Reading a minibinder interface through its mutations

A tyrosine on one of the target's helices meets a helix, a strand and the tail of a 63-residue minibinder. The target is a bacterial general stress protein with an FMN-binding split barrel domain. All structures and outcomes here are computed by a model, and none has been measured.

Target: MNIKDVVKVIQASECAQIATFGKDETEGFPEIRALLNLANPKKYPKLKDKAISVDGETVTIYFTTNTSSRKIKQIRANNNVCLYFVLPKKFKGISAIGTMEEVTDMNLKKDFWQTGWLIYYHKGPTDPDYTLMKFTSKYMHCWGNLGIHNFGQPVNSVDK

Starting binder: MSKGMRDELKEMFRVEGISDKEFDEFMDHYDLIEAVFYNDDVWILTFEDKKGNKVKLPFRKLT

Predicted structure:
Amino acid sequence: MNIKDVVKVIQASECAQIATFGKDETEGFPEIRALLNLANPKKYPKLKDKAISVDGETVTIYFTTNTSSRKIKQIRANNNVCLYFVLPKKFKGISAIGTMEEVTDMNLKKDFWQTGWLIYYHKGPTDPDYTLMKFTSKYMHCWGNLGIHNFGQPVNSVDK
Amino acid sequence: MSKGMRDELKEMFRVEGISDKEFDEFMDHYDLIEAVFYNDDVWILTFEDKKGNKVKLPFRKLT
């Protein structure tokens, strides 16, 4: 697998799974849940050139979430996260660690807005509960094409 | 409802394992009248048929 194949796996995935550091009642443990995969052009054709980008071995991916959610409180406390993408029938998967940052640029939030998101954010693109987030990868551990493939730099030194 | 909202609902049903055919049949009989977050993991959608009967369905919250 090369970085272009990694992007294809991400784009083809039904959902993104995100792990965050637990806070309050789950302190010391990770929590995981699914998010809409904005990078999937079959789901979000208008975002195909916006929702994911590549620079060298770094991927950048946008997500949306409710500002009121526990995951936002967790990310604000520690923005180191893990994303997981899998294509089970294709025997491919991506584990990506990196940082999640809230987007403060209101023009960018408006550019990402989708009409169907009124279901999630009843007041539209200026709904205070509408958050756009930007993931930037630091290290990706991937499997596919009968092999293991790594992208980026490990975030800590590793001893055997 | 808008096409965009229907497409989002179809994806929510699909994530719960409900086929597009079952979804289309359901939406022939029901209108979405309320969407309320139950918690961070579950979203409760309320549907109403033409006789006024209400159905509440839990969906995985993907936002």
């Amino acid at each position: 697998m090369n970085i272009k194949d990694v992007v294809k796996v991400i784009q083809a995935s039904e959902c993104a799974q995100i792990a965050t550091f637990g806070k309050d009642e789950t302190e010391g443990f990770p929590e995981i849940r699914a998010l809409l995969n904005l990078a999937n052009p079959k789901k979000y054709p208008k975002l195909k050139d916006k929702a994911i980008s590549v620079d060298g071995e770094t991927v950048t991916i946008y997500f949306t979430t409710n500002t009121s959610s526990r995951k936002i409180k967790q990310i604000r406390a520690n923005n180191n996260v893990c994303l997981y993408f899998v294509l089970p029938k294709k025997f491919k998967g991506i584990s990506a660690i990196g940082t999640m940052e809230e987007v403060t640029d209101m023009n960018l939030k408006k550019d990402f807005w989708q009409t169907g998101w009124l279901i999630y954010y009843h007041k539209g693109p200026t709904d205070p509960d509408y958050t756009l987030m930007k993931f930037t990868s630091k290290y990706m551990h991937c499997w596919g094409n009968l092999g293991i493939h790594n992208f980026g730099q490990p975030v800590n030194s590793v001893d055997k | 409802m808008s096409k965009g909202m229907r497409d989002e609902l179809k994806e929510m049903f699909r994530v719960e394992g409900i086929s597009d055919k079952e979804f289309d049949e359901f939406m022939d009989h029901y209108d979405l009248i309320e969407a309320v977050f139950y918690n961070d993991d579950v979203w409760i959608l309320t549907f109403e048929d033409k006789k006024g009967n209400k159905v509440k369905l839990p969906f995985r919250k993907l936002t």

That tyrosine is target Y120. Each variant is built from the best design so far and compared with it.

Q: Binder L9, in the first helix, touches target I119. Tail residue L62 rests against target C15, A34, L35 and L36, sharing a backbone hydrogen bond with L36. What does L9M/L62G do?

A: Predicted affinity decreases sharply, and no reliable complex emerges. Glycine probably sacrifices packing and loosens the tail, but the two mutations cannot be judged separately.

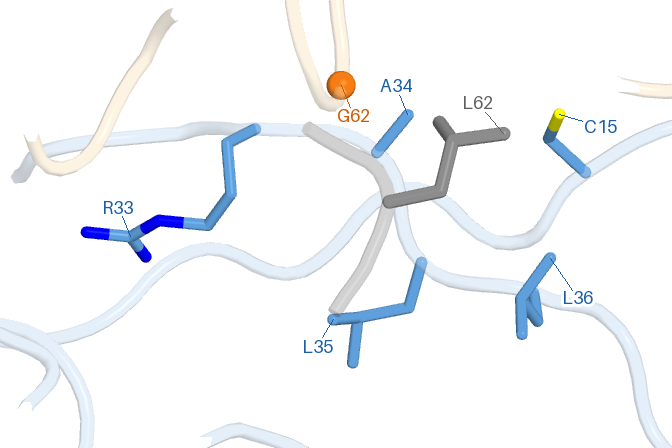
L62G overlaid on the earlier pose near target C15 and A34 to L36, with the old side chain gray, the new residue orange and the target blue. Only one of the repeated predictions is pictured each time, with dashes for its possible hydrogen bonds; the text counts only contacts that most of the models share.

Q: In the binder's helix, E8 hydrogen-bonds to target Y44 and Y120. The terminal T63 touches target L36, Y120 and Y121 and hydrogen-bonds to T65, N66 and K71. How does E8L/T63L fare?

A: There is a large decrease in predicted affinity, and the binder cannot be placed with confidence. Leucine's side chain makes no hydrogen bonds, which might matter at either site.

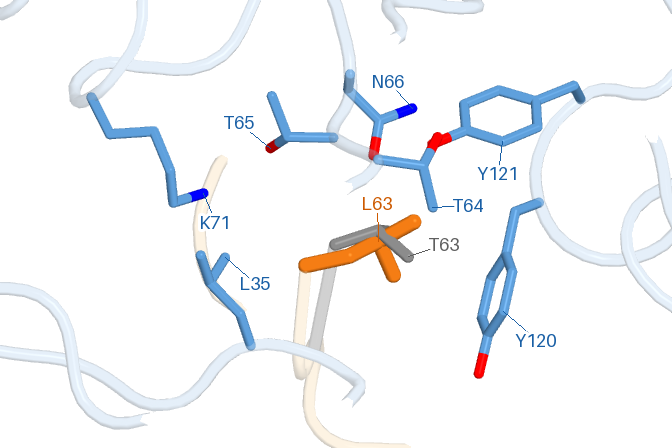
T63L beside target T65, N66, Y120 and Y121.

Q: Binder loop residue D40 touches target S69 and forms a salt bridge with R70. What happens when it changes along with the terminal threonine, in D40Q/T63F?

A: Predicted affinity falls steeply, leaving the binding mode uncertain. The lost charge, the bulky ring or both could be responsible.

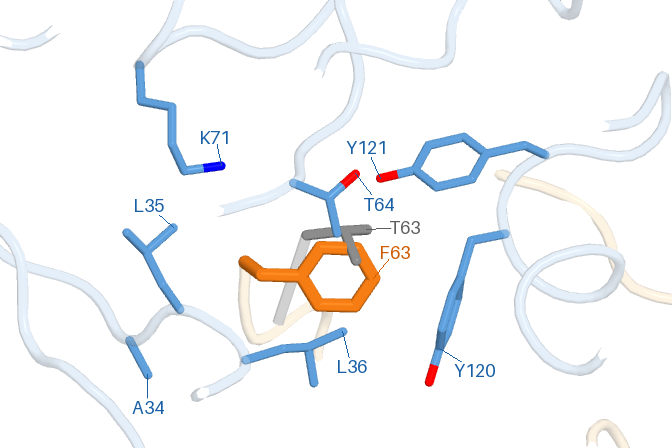
T63F among target L36, K71, Y120 and Y121.

Q: What about L62E alone, where the binder's leucine lies against target A34, L35 and L36?

A: Predicted affinity decreases greatly, with no convincing placement. This nonpolar patch probably cannot repay the cost of stripping water from a carboxylate.

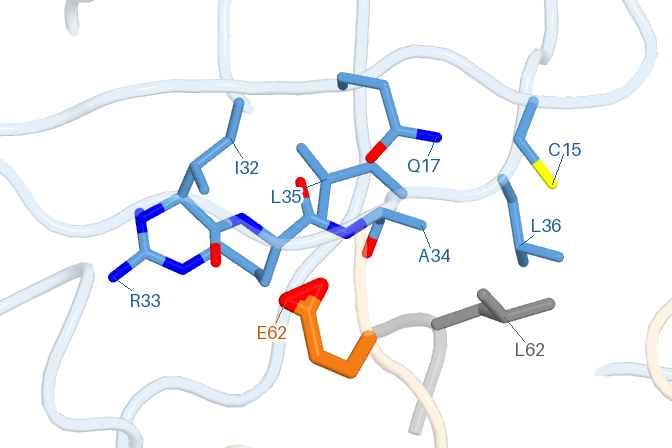
L62E overlaid on the earlier pose near target A34, L35 and L36.

Q: W43, on the binder's second strand, contacts target I119 and Y120. What follows from W43F?

A: Predicted affinity increases, and the mutation is carried forward. Phenylalanine keeps Y120 but leaves I119, while binder V15 reaches target E14. A smaller ring may let the surfaces settle together more easily.

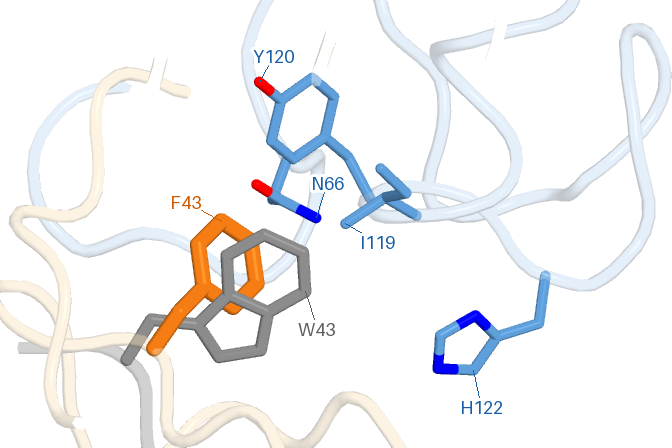
W43F near target I119, Y120 and H122.

Q: Binder helix residue E11 forms a salt bridge with target K43, and binder F43 touches target Y120. How does E11N/F43I compare?

A: This variant increases predicted affinity, so both mutations stay. N11 hydrogen-bonds to target K43, and I43 still meets Y120. Binder M12 and F37 gain contacts with target I119 and Y120 respectively, though some others vanish, including binder E8's hydrogen bond to Y120. Repacking may explain the gain, but neither mutation can take the credit alone.

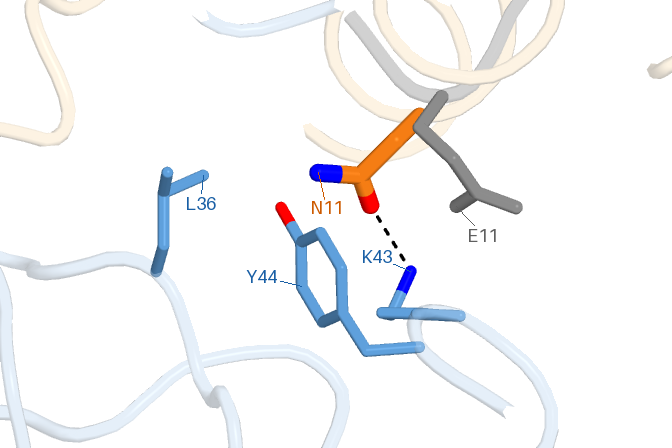
E11N beside target L36, K43 and Y44.

Q: Binder E8 now hydrogen-bonds to target Y44 and lies against G116, I119 and Y120. What comes of E8F?

A: A steep decrease in predicted affinity follows, without a dependable model of the complex. The ring cannot accept the tyrosine's hydrogen bond as glutamate does, a likely cause.

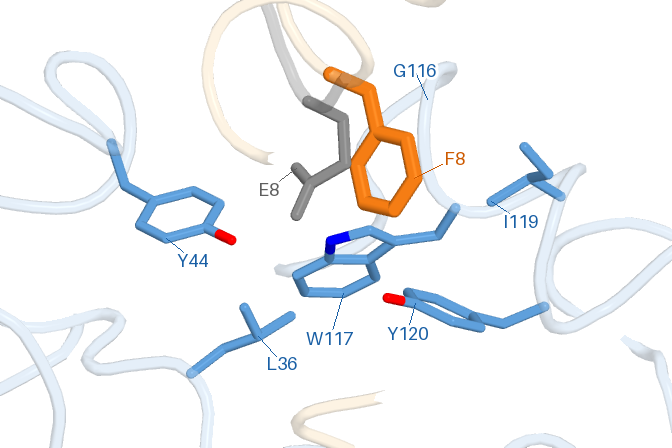
E8F among target Y44, G116, I119 and Y120.

Q: M5, early in the binder's helix, currently touches target L118. What is the effect of M5I?

A: Predicted affinity increases, making this the best design so far. Binder I5 and L32 now contact target I119, E8 regains its bond to target Y120, and L62 meets target L35, although I43 leaves Y120. The shorter, stiffer side chain may seat the helix better.

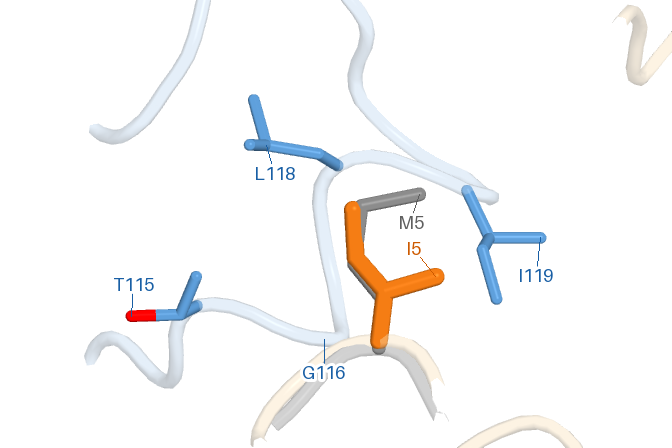
M5I near target L118 and I119.

Q: Binder L62 sits against target A34, L35 and L36. How does a positive charge, L62K, fare there?

A: Predicted affinity drops heavily, and no trustworthy arrangement is found. With glutamate also disfavored, the patch appears to reject charge of either sign.

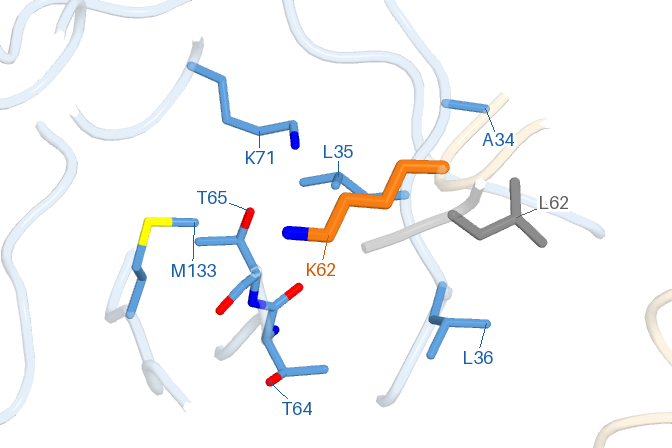
L62K overlaid on the earlier pose near target A34, L35, L36 and K71.

Q: Binder T63 still touches target L36, Y120 and Y121 and bonds to T65, N66 and K71. What does T63Y bring?

A: It decreases predicted affinity. Tyrosine contacts target N66, Y120 and Y121 and keeps the backbone bond to K71, but loses L36 and the other hydrogen bonds. Binder F37 also parts from target N66 and Y120, suggesting that the large ring disturbs nearby packing.

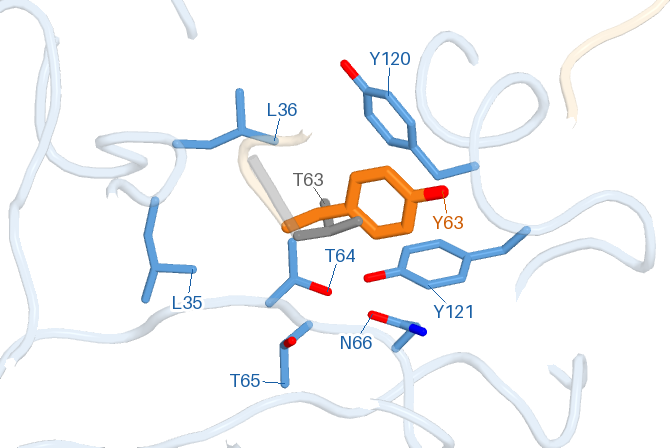
T63Y among target L36, N66, Y120 and Y121.

Q: With binder E8 bonded to both target Y44 and Y120, what does E8L do by itself?

A: The decrease in predicted affinity is large. Leucine only grazes target I119, and the binder's tail loses contacts with target L35 and T65. The carboxylate seems to anchor the helix, and its loss could be enough to explain E8L/T63L.

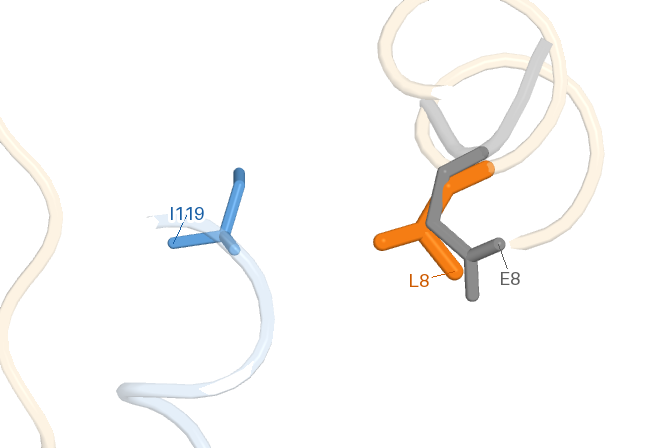
E8L near target I119, with the old binder overlaid on the new pose.

Q: T63I swaps the binder's threonine, with its bonds to target T65, N66 and K71, for a nonpolar residue. Where does that leave the design?

A: Predicted affinity is essentially unchanged, and threonine stays. Isoleucine holds target L36, Y120 and Y121, adds T64, and keeps only the hydrogen bond to K71. Compact, branched packing may matter more here than the bonds to T65 and N66.

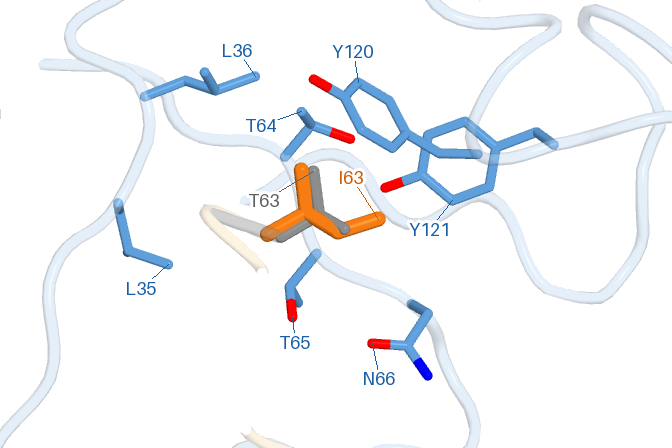
T63I among target L36, T64, Y120 and Y121.

Q: What if E8K puts lysine where the binder's glutamate meets target Y44 and Y120?

A: Predicted affinity decreases sharply, and the binder's position becomes uncertain. Lysine can donate hydrogen bonds but cannot accept them, which fits a need for an acceptor here.

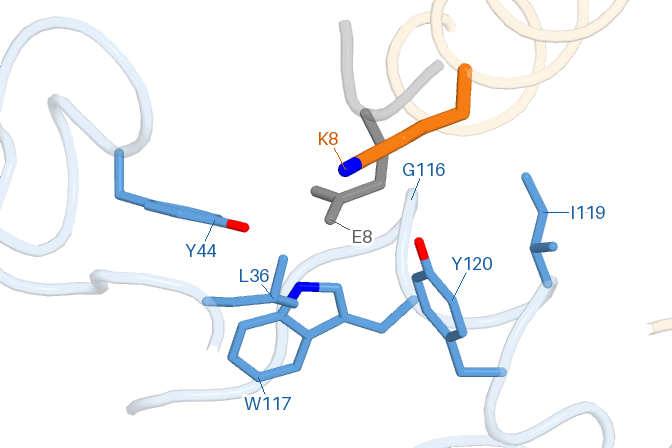
E8K among target Y44, W117 and Y120.

Q: Binder D40 now touches target S69 and R70 and hydrogen-bonds to the R70 backbone. What results from D40R?

A: Much of the predicted affinity is lost. The new arginine finds no lasting partner, and binder N11 loses its bond to target K43. It cannot accept a backbone hydrogen bond, and target R70 probably repels it.

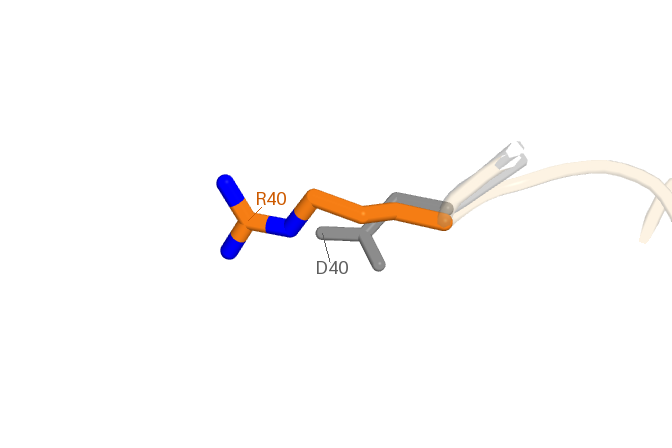
D40R, with the old binder overlaid on the new pose.

Q: Binder I5 contacts target I119, while binder L62 covers target A34 to L36. How does I5Y/L62D turn out?

A: Predicted affinity decreases greatly, with no well-defined complex. Aspartate fits the pattern of other charges at position 62, though the tyrosine may contribute too.

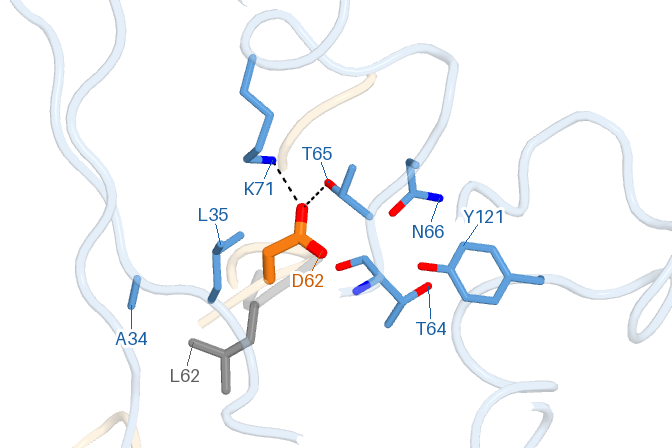
L62D near target A34, L35 and K71.

Q: V15, in the binder's helix, touches target C15. What does V15N do?

A: Predicted affinity holds about level, so valine remains. Asparagine hydrogen-bonds to target K43, while binder N11 shifts its own bond to that lysine's backbone. This looks like an even trade.

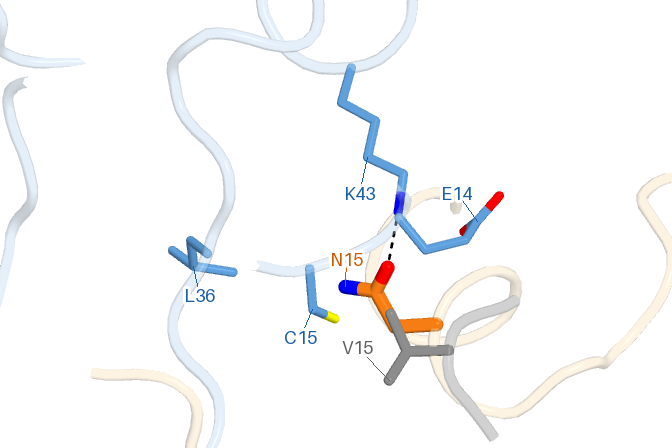
V15N beside target E14, C15 and K43.

Q: Binder L62 meets target A34, L35 and L36. What happens with its isomer, in L62I?

A: Predicted affinity decreases. Isoleucine keeps A34, L36 and the backbone hydrogen bond but misses L35, and binder T63 loses target Y121. Branching closer to the backbone probably fits this patch less well.

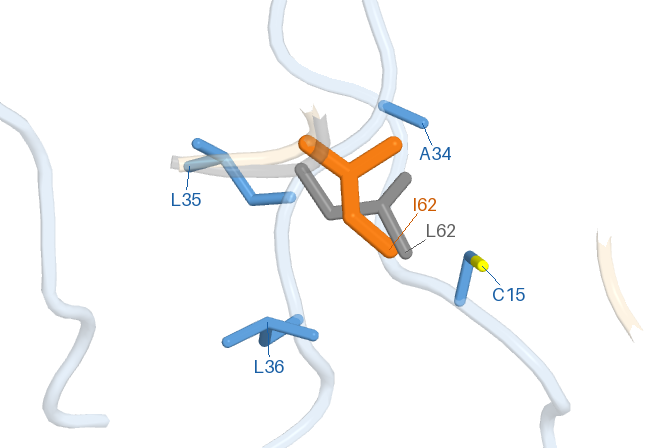
L62I beside target C15, A34, L35 and L36.

The best design overall is M5I/E11N/W43I, with a confidently modelled interface and far higher predicted affinity than the start.

Final binder: MSKGIRDELKNMFRVEGISDKEFDEFMDHYDLIEAVFYNDDVIILTFEDKKGNKVKLPFRKLT

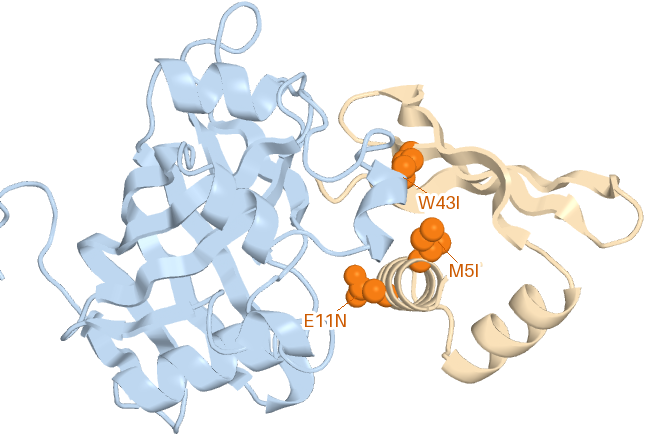
The whole final complex, with the target pale blue, the binder pale orange and the side chains of M5I/E11N/W43I as orange spheres.

The predictions favor three anchors on the binder: glutamate at 8 to accept hydrogen bonds from target Y44 and Y120, aspartate at 40 beside target S69 and R70, and leucine at 62 against target A34, L35 and L36. Around these, they favor isoleucine at 5 near target I119, something smaller than tryptophan at 43, and threonine or isoleucine at 63. Asparagine at 11 does well alongside isoleucine at 43, and position 15 takes valine or asparagine. They argue against nonpolar or positive side chains at 8, arginine at 40, charge or altered branching at 62, and a bulky ring at 63.